Engineer: What is the target?

Analyst: An Actinomycetes protein containing a methylated-DNA-[protein]-cysteine S-methyltransferase DNA binding domain. The site spans its N-terminal region and neighbouring helices and loops. Structures and binding outcomes here are all computed, not measured.

Engineer: The target sequence is: MADALPPLVEAVLDVVEAIPPGRVMSYGQIGELVGVGPRRVGNVMSTYGALMPWWRVVRADGRLATGHEQRALQHLQSERTALVSGGFRVDMALARHIPA

The starting antibody Fv is: VH: EVQLVQSGAEVKKPGASVKVSCKASGYTRTDFLIYWVRQAPGQGLEWIGEIIPRLGNTNFNEKFKSRATLTVDTSTSTAYLELSSLRSEDTAVYYCARRTLEIYWGQGTLVTVSS VL: DIQMTQSPSSLSASVGDRVTITCKASQNIDQLLAWFQQKPGKAPKGLIRSANLLGSGVPSRFSGSGSGTDFTLTISSLQPEDFATYYCQQRATLRRTFGQGTKVEIK

Folding the sequences together gives this model.
């Protein structure tokens, strides 16, 4: 396994790596781009996400990566990502990234 | 094994354009992210930009944005960097690279810009 | 832009020495940092990804550490084939910024 990652994994990670600071994408958005459901994207992020700016991947309602909310929040705040006050939640209306 | 094979050295005059090719062997797809880096003689590495063919996205270092074009020809599994309005400061070795857990680099293409 | 500052810019060391090179990011980049080795006339070679994950086929004398803004590459026992220029690169932003490089020379 020294040559390359599975094609699905590489496709997901390429999308995630291209999310600009201050913007986020949901698991569902990424899934639509690479042709799988959000659960499969979540599995990829669980295994390989640490290699990427993983804090820019959120749930559809803006909730941060499960189990890593405080670390994700620190990154999102430093990148001035729009947040909903009172919780660990991104304001998806303002912060959602739409790739070209 | 994935390999990136680049086109041969080029000599150009100021004001001209150059198009460097980067052919992927061992790939069955060309929809993965490819990025370009250059290195002027005696200098460090300078990131130029990247392309994700599946998305049609490109991202550029602002320094190159007005003069650089990145494309991929999927039928030949070949990525291209075109740099226009060349100056002597553009003399460098140009590398393509494929991001994975293992970062694969092309062998480099020397572009010399001289009058 | 995130600036990456390497220290030192060059160093001389003997075979068998422990060598450390540091890289400092102007902003928190989590662990999204790679280290590369480049020998004269050759393309760069990946050594370490995600701050501390050793690349396939890279000798175990190479190690990396750090998170946030401060990162270190260590060569535990310098070998003749290790003199080269070493670069860090941050991958947290779309401008994949390199450090200026650290040239390691044999004393």
């Amino acid at each position: 396994m020294a040559d390359a990652l599975p094609p699905l994994v590489e496709a997901v990670l390429d999308v995630v790596e291209a999310i600009p600071p201050g913007r986020v994408m949901s698991y569902g958005q990424i899934g639509e781009l690479v042709g799988v459901g959000p659960r499969r994207v979540g599995n990829v992020m669980s295994t390989y996400g640490a290699l990427m700016p993983w804090w820019r991947v959120v749930r559809a309602d803006g909730r941060l990566a499960t189990g890593h909310e405080q670390r994700a929040l620190q990154h999102l705040q430093s990148e001035r990502t729009a947040l909903v006050s009172g919780g660990f939640r991104v304001d998806m209306a303002l912060a959602r990234h739409i790739p070209a | 094994e994935v390999q990136l094979v680049q086109s041969g050295a080029e000599v150009k005059k100021p004001g001209a354009s150059v198009k460097v090719s980067c052919k992927a062997s061992g790939y069955t797809r060309t929809d993965f992210l490819i990025y370009w880096v250059r290195q002027a003689p005696g200098q460090g590495l300078e990131w130029i930009g990247e392309i994700i063919p599946r998305l049609g996205n490109t991202n550029f270092n602002e320094k190159f944005k007005s003069r650089a074009t990145l494309t991929v020809d999927t039928s030949t599994s070949t990525a291209y960097l075109e740099l226009s309005s060349l100056r002597s400061e553009d003399t460098a070795v140009y590398y393509c690279a494929r991001r994975t857990l293992e970062i694969y680099w092309g062998q480099g293409t020397l572009v010399t810009v001289s009058s | 832009d995130i600036q990456m500052t390497q220290s030192p810019s060059s160093l001389s060391a003997s075979v068998g020495d422990r060598v450390t090179i540091t890289c400092k990011a102007s902003q928190n980049i989590d662990q999204l940092l790679a280290w590369f080795q480049q020998k004269p006339g050759k393309a760069p070679k990946g050594l370490i990804r995600s701050a501390n994950l050793l690349g396939s086929g890279v000798p175990s004398r190479f190690s990396g550490s750090g998170s946030g803004t401060d990162f270190t590459l260590t060569i535990s026992s310098l070998q003749p084939e290790d003199f080269a220029t070493y670069y860090c690169q941050q991958r947290a932003t779309l401008r994949r910024t390199f450090g200026q490089g650290t040239k390691v020379e044999i004393k």

Analyst: H: and L: mark its heavy and light chains, each numbered sequentially. Residues without a prefix are the target's.

Engineer: The first round is L:A92P, in CDR-L3, where alanine's backbone hydrogen-bonds to R56. Should we expect improvement?

Analyst: No, expect a decline. Proline keeps that bond and packs against W55, but L:D30 loses its own W55 contact. The rigid ring may disturb the fit between the light-chain loops.

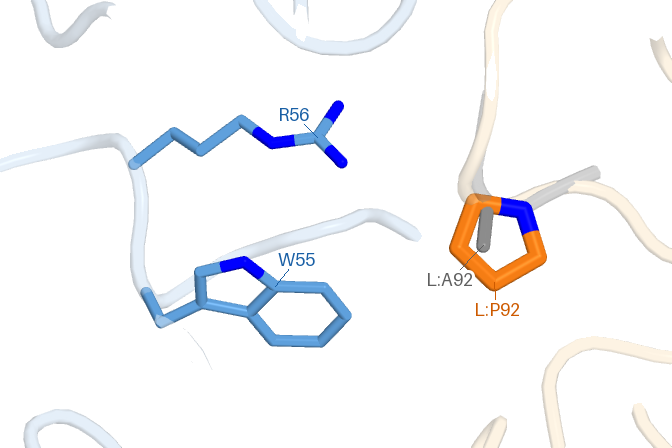
L:A92P near W55 and R56, with the old side chain gray, the new one orange and target residues blue. The close-ups each come from a single predicted structure, whose polar contacts are dashed; the text counts only contacts that most of the models share.

Engineer: Next come H:D31S, H:L101R and L:R49N. H:D31 grazes D14, H:L101 in CDR-H3 packs against L5 and L51, and framework L:R49 has no steady partner. True or false: predicted binding falls below the running best.

Analyst: False; it is predicted to bind better, and all three carry forward. H:S31 still grazes D14, H:R101 lies against D3 and L5, and L:N49 brushes L51. Removing negative charge near D14 and adding positive charge near D3 may help, but no mutation is isolated.

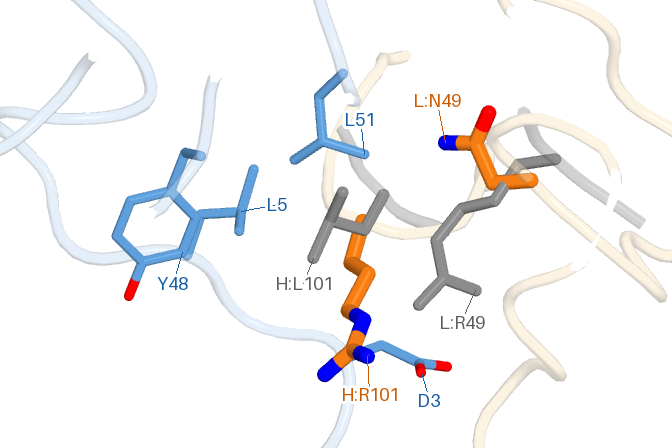
H:L101R and L:R49N with D3, L5, Y48 and L51.

Engineer: Now H:L33P, L:D30N and L:S56A. H:L33 skims D14 and E17, and L:S56 touches A2. L:D30, in CDR-L1, hydrogen-bonds to W54 and H75, packs against W55 and H75, and salt-bridges R71. Does predicted binding change?

Analyst: Yes, it weakens greatly, and no reliable complex emerges. Asparagine lacks the charge to pair with R71, and proline could distort CDR-H1; either might contribute.

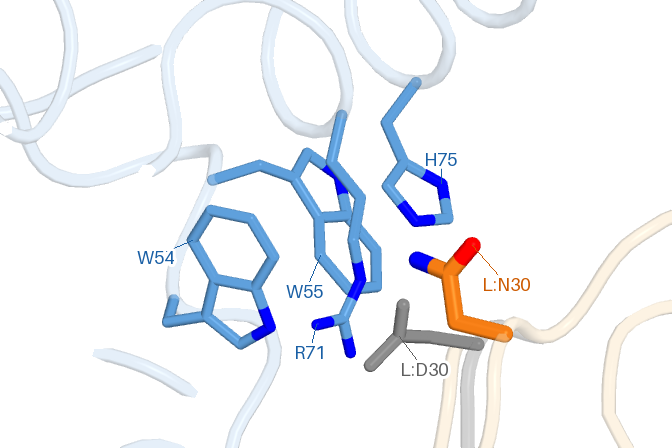
L:D30N laid onto the earlier design's pose, beside W54, W55, R71 and H75.

Engineer: H:N57 in CDR-H2 now has no steady target contact. Does H:N57Q show enhanced predicted affinity over the running best?

Analyst: Yes, enhanced, so it carries forward. The longer glutamine only just reaches A18. Elsewhere, H:Y35 gains packing and a hydrogen bond with E17, and H:E1 meets M1, while H:R99 stops packing against E17. The benefit may be indirect.

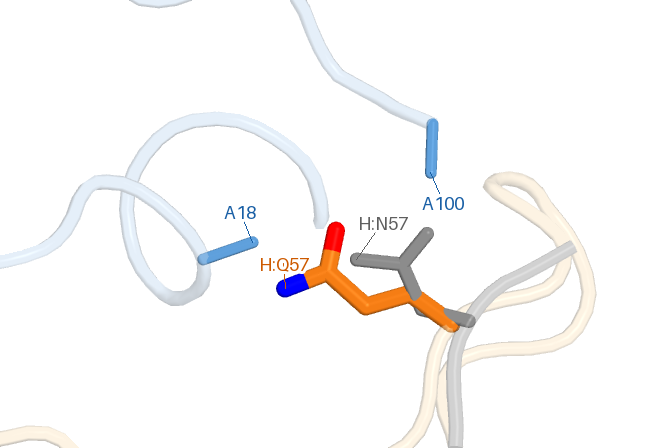
H:N57Q with A18 and A100.

Engineer: H:L55, in the same loop, rests on V15. Does H:L55Y cost us anything?

Analyst: Yes, much predicted binding is lost. Tyrosine touches V15 and the target's L33, but H:Y35 no longer packs on E17, nor H:E1 on M1. The bulky ring may shift the heavy chain, though these contacts hardly explain so large a drop.

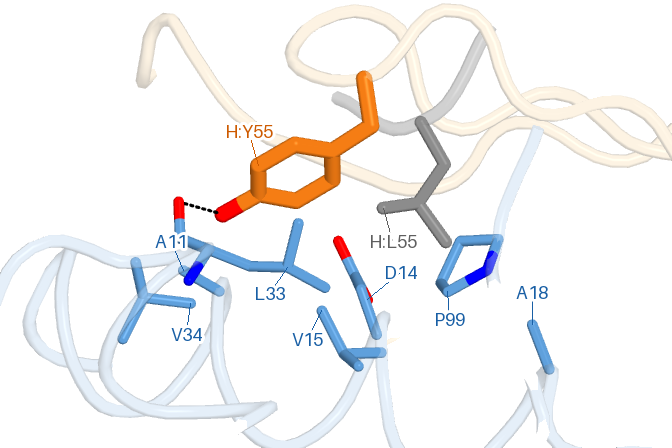
H:L55Y among target residues including V15, L33, V34 and P99.

Engineer: H:R54 packs against A11 and salt-bridges D14. With H:R54V, should we expect improvement?

Analyst: No, expect no meaningful change, so arginine stays. Valine settles against V15, H:L55 reaches P99, and the H:L33 backbone hydrogen-bonds to D14. These gains may offset the lost salt bridge.

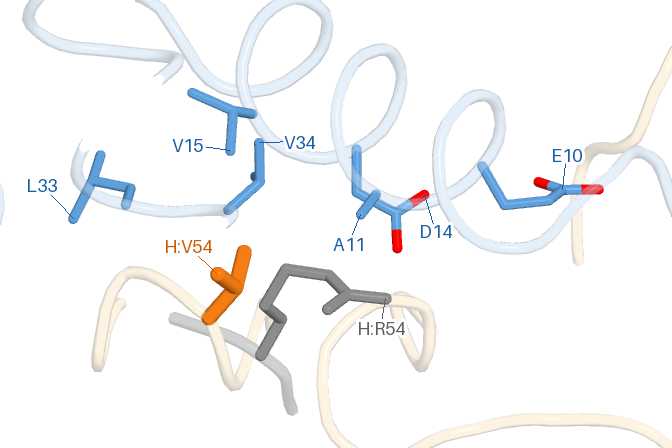
H:R54V near A11, D14 and V15.

Engineer: L:L94 in CDR-L3 lies against A18 and P20. True or false: L:L94Y is predicted to bind less well than the running best.

Analyst: False; predicted binding is about equal, and leucine stays. Tyrosine keeps P20 but not A18. H:Y35 lets go of E17, while H:L55 gains the target's L33 and P99, apparently an even trade.

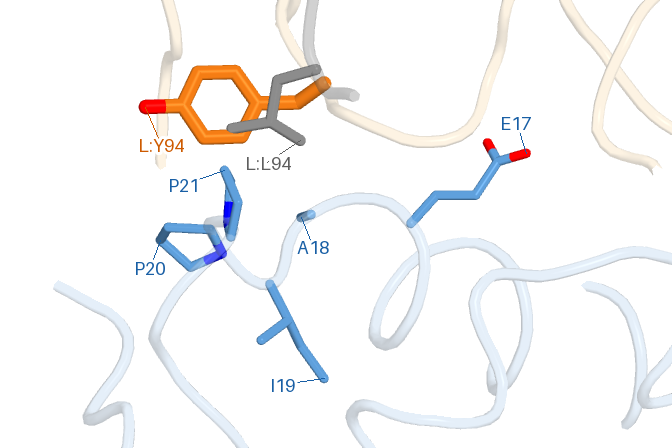
L:L94Y beside A18, P20 and P21.

Engineer: Now H:Y35W, H:T100I and L:S50T. H:Y35 packs against and hydrogen-bonds to E17, H:T100 grazes A2, D3 and L5, and L:S50 hydrogen-bonds to the A50 backbone. Do they affect predicted binding?

Analyst: Yes, they weaken it. H:W35 hardly reaches E17, H:I100 packs against L5 and E10, and L:T50 touches L51 instead of bonding to A50. The added nonpolar contact may not repay the lost hydrogen bonds.

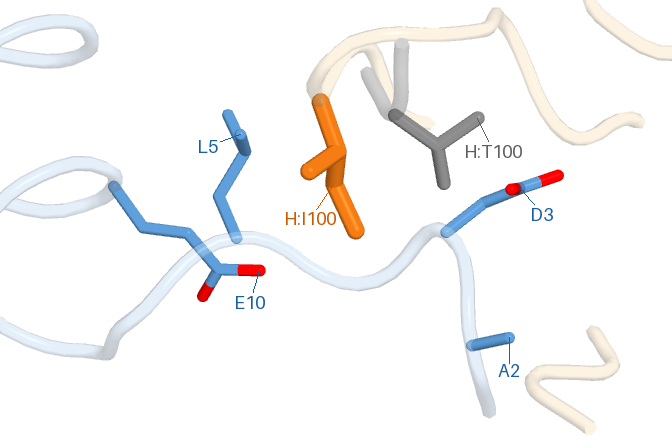
H:T100I with A2, D3, L5 and E10.

Engineer: Next are H:Y35F, H:I52L and L:N49T. H:Y35 holds E17, H:I52 packs against D14 and A18, and L:N49 now rests on L51. Is predicted affinity enhanced?

Analyst: No, diminished. H:F35, lacking the hydroxyl, loses E17; H:L52 keeps only D14; and L:T49 leaves L51. The H:R54 salt bridge goes too. Several small losses may add up, even with such conservative mutations.

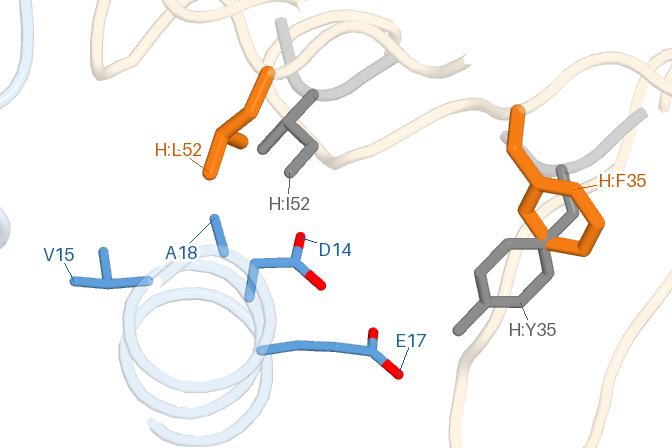
H:I52L and H:Y35F near D14, E17 and A18.

Engineer: Consider H:R98P, H:T100Y and L:D30E. H:R98 salt-bridges E10, H:T100 skims the N-terminal residues, and L:D30 engages W54, W55, R71 and H75. Is there a cost?

Analyst: Yes, a large predicted loss. L:E30 keeps the R71 salt bridge but drops the W54 hydrogen bond. H:P98 has no steady contact, and H:Y100 lies against L13 and E17, which H:Y35 releases. Proline may reshape CDR-H3 besides removing a charge pair, but the effects are inseparable.

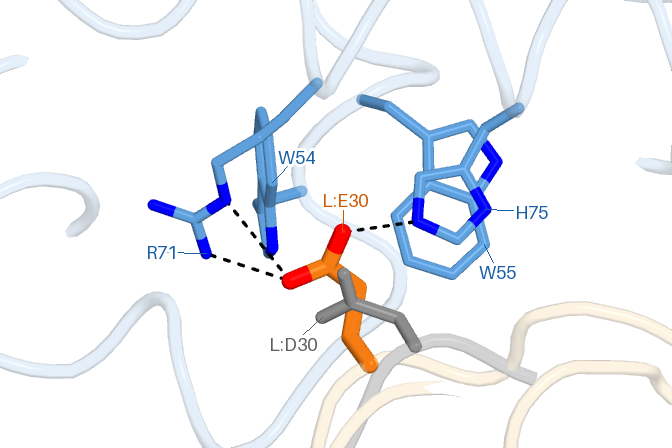
L:D30E with W54, W55, R71 and H75.

Engineer: Then H:Y104S, L:A92M and L:L94R. H:Y104 packs against A2, the L:A92 backbone bonds to R56, and L:L94 covers A18 and P20. Should we expect improvement?

Analyst: No, expect a steep decline. H:S104 only brushes A2, L:M92 touches W55 but loses the R56 bond, and L:R94 merely grazes A18. A charged side chain probably suits that nonpolar patch poorly, though all three positions give something up.

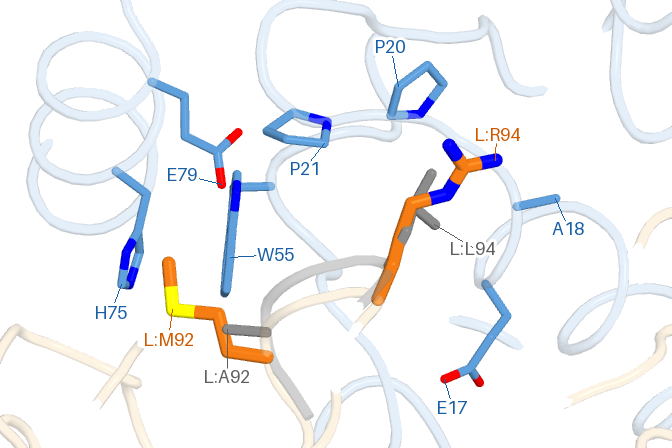
L:L94R and L:A92M near A18, P20 and W55.

Engineer: Now H:Y35H, H:R98F and L:S50R, whose current residues bond to E17, E10 and the A50 backbone, respectively. True or false: predicted binding falls below the running best.

Analyst: True, it is predicted to bind far less well, with no dependable arrangement of the complex. Phenylalanine cannot salt-bridge E10, and arginine may crowd A50, but no contacts are available to check either idea.

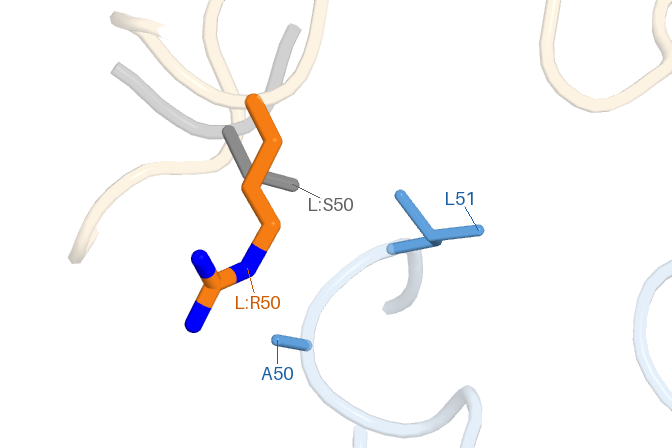
L:S50R beside A50 and L51.

Engineer: Next are H:R99D, H:E102K and L:A92I. H:R99 salt-bridges D14 and E17, packs against L13 and hydrogen-bonds to the E10 backbone. H:E102 grazes M1 and A2, and L:A92 bonds to R56. Does predicted binding move?

Analyst: Yes, it weakens. H:K102 gains a salt bridge to D3, and L:I92 touches W55 while keeping the R56 bond. However, H:D99 puts negative charge near E17. Repulsion is plausible, as is a penalty for enlarging L:A92.

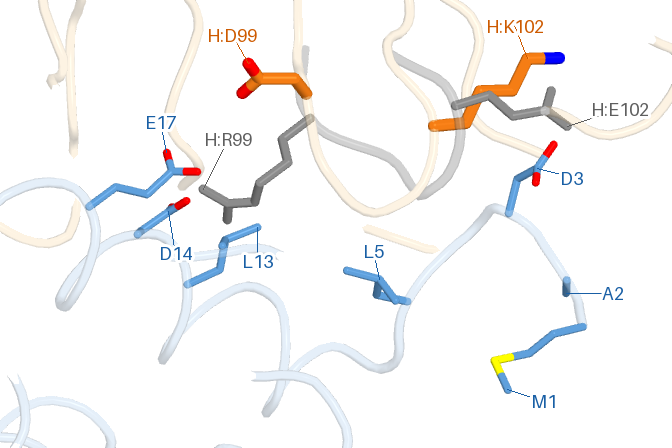
H:R99D and H:E102K with D3, L13, D14 and E17.

Engineer: L:L32 in CDR-L1 nestles against L51, M52, P53 and W55. Does L:L32W enhance predicted affinity?

Analyst: No, it is sharply diminished, and the complex cannot be placed with confidence. Tryptophan is probably too large for the nonpolar space that leucine fills.

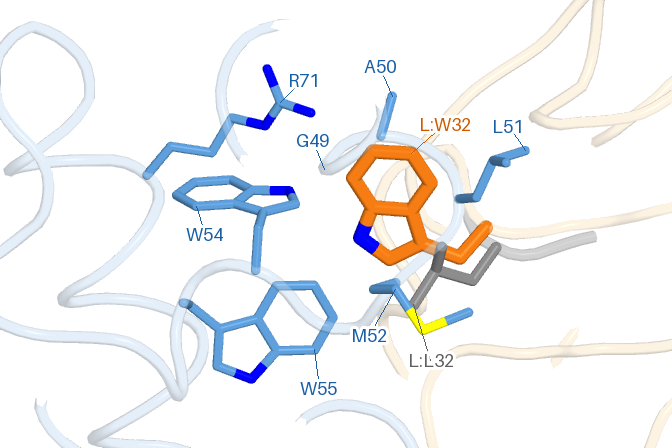
L:L32W laid onto the earlier design's pose, near L51, M52 and W55.

Engineer: H:R99 contacts E10, L13, D14 and E17. Does H:R99F alone cost us anything?

Analyst: No, predicted binding holds, though arginine stays. Phenylalanine scarcely touches E17, while hydrogen bonds appear from the H:L33 backbone to D14 and from H:Q57 to the A18 backbone. Those may compensate. So the decline with H:R99D is unlikely to reflect lost salt bridges alone.

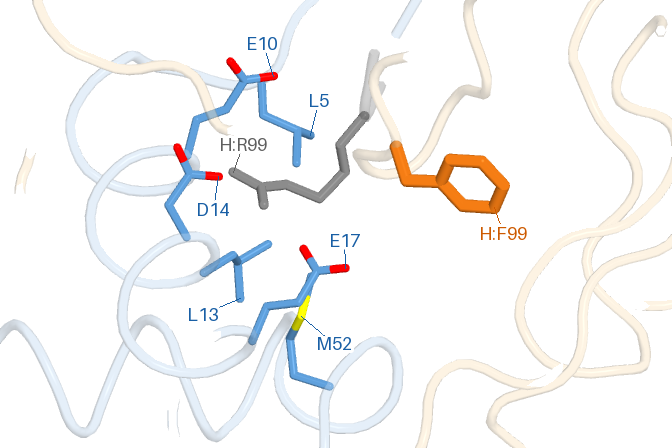
H:R99F near E10, L13, D14 and E17.

Engineer: Which design is best overall?

Analyst: The one carrying H:D31S, H:N57Q, H:L101R and L:R49N. It has a confidently modelled interface and is predicted to bind far better than the start.

Its sequence is: VH: EVQLVQSGAEVKKPGASVKVSCKASGYTRTSFLIYWVRQAPGQGLEWIGEIIPRLGQTNFNEKFKSRATLTVDTSTSTAYLELSSLRSEDTAVYYCARRTREIYWGQGTLVTVSS VL: DIQMTQSPSSLSASVGDRVTITCKASQNIDQLLAWFQQKPGKAPKGLINSANLLGSGVPSRFSGSGSGTDFTLTISSLQPEDFATYYCQQRATLRRTFGQGTKVEIK

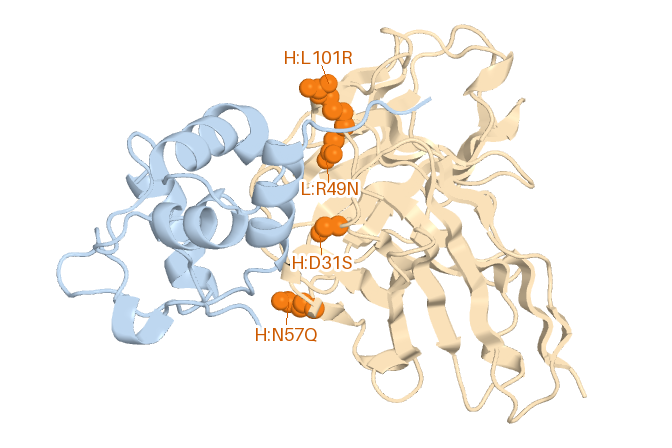
The whole final complex, with the target pale blue, the binder pale orange and side chains differing from the start as orange spheres.

Engineer: What does this target want from a binder?

Analyst: The predictions favor positive or neutral residues facing its acidic helix. H:R98 pairs with E10, H:R54 and H:R99 with D14, and H:R99, L:R91 and L:R96 with E17. H:R54 and H:R99 each tolerate a nonpolar replacement. H:R98 and the E17 partner H:Y35 look worth keeping, though they were only changed alongside other positions.

On the nonpolar patches, the predictions favor modest size: leucine at L:32 against L51, M52, P53 and W55, leucine at H:55 against V15, and alanine at L:92 beside R56. L:94 accepts leucine or tyrosine against P20.

They also favor glutamine at H:57 and, on evidence from combined mutations, aspartate at L:30 for W54, R71 and H75, serine at L:50, and the trio H:S31, H:R101 and L:N49. The clearest things to avoid are tryptophan at L:32, tyrosine at H:55 and proline at L:92, with negative charge at H:99 a likely liability.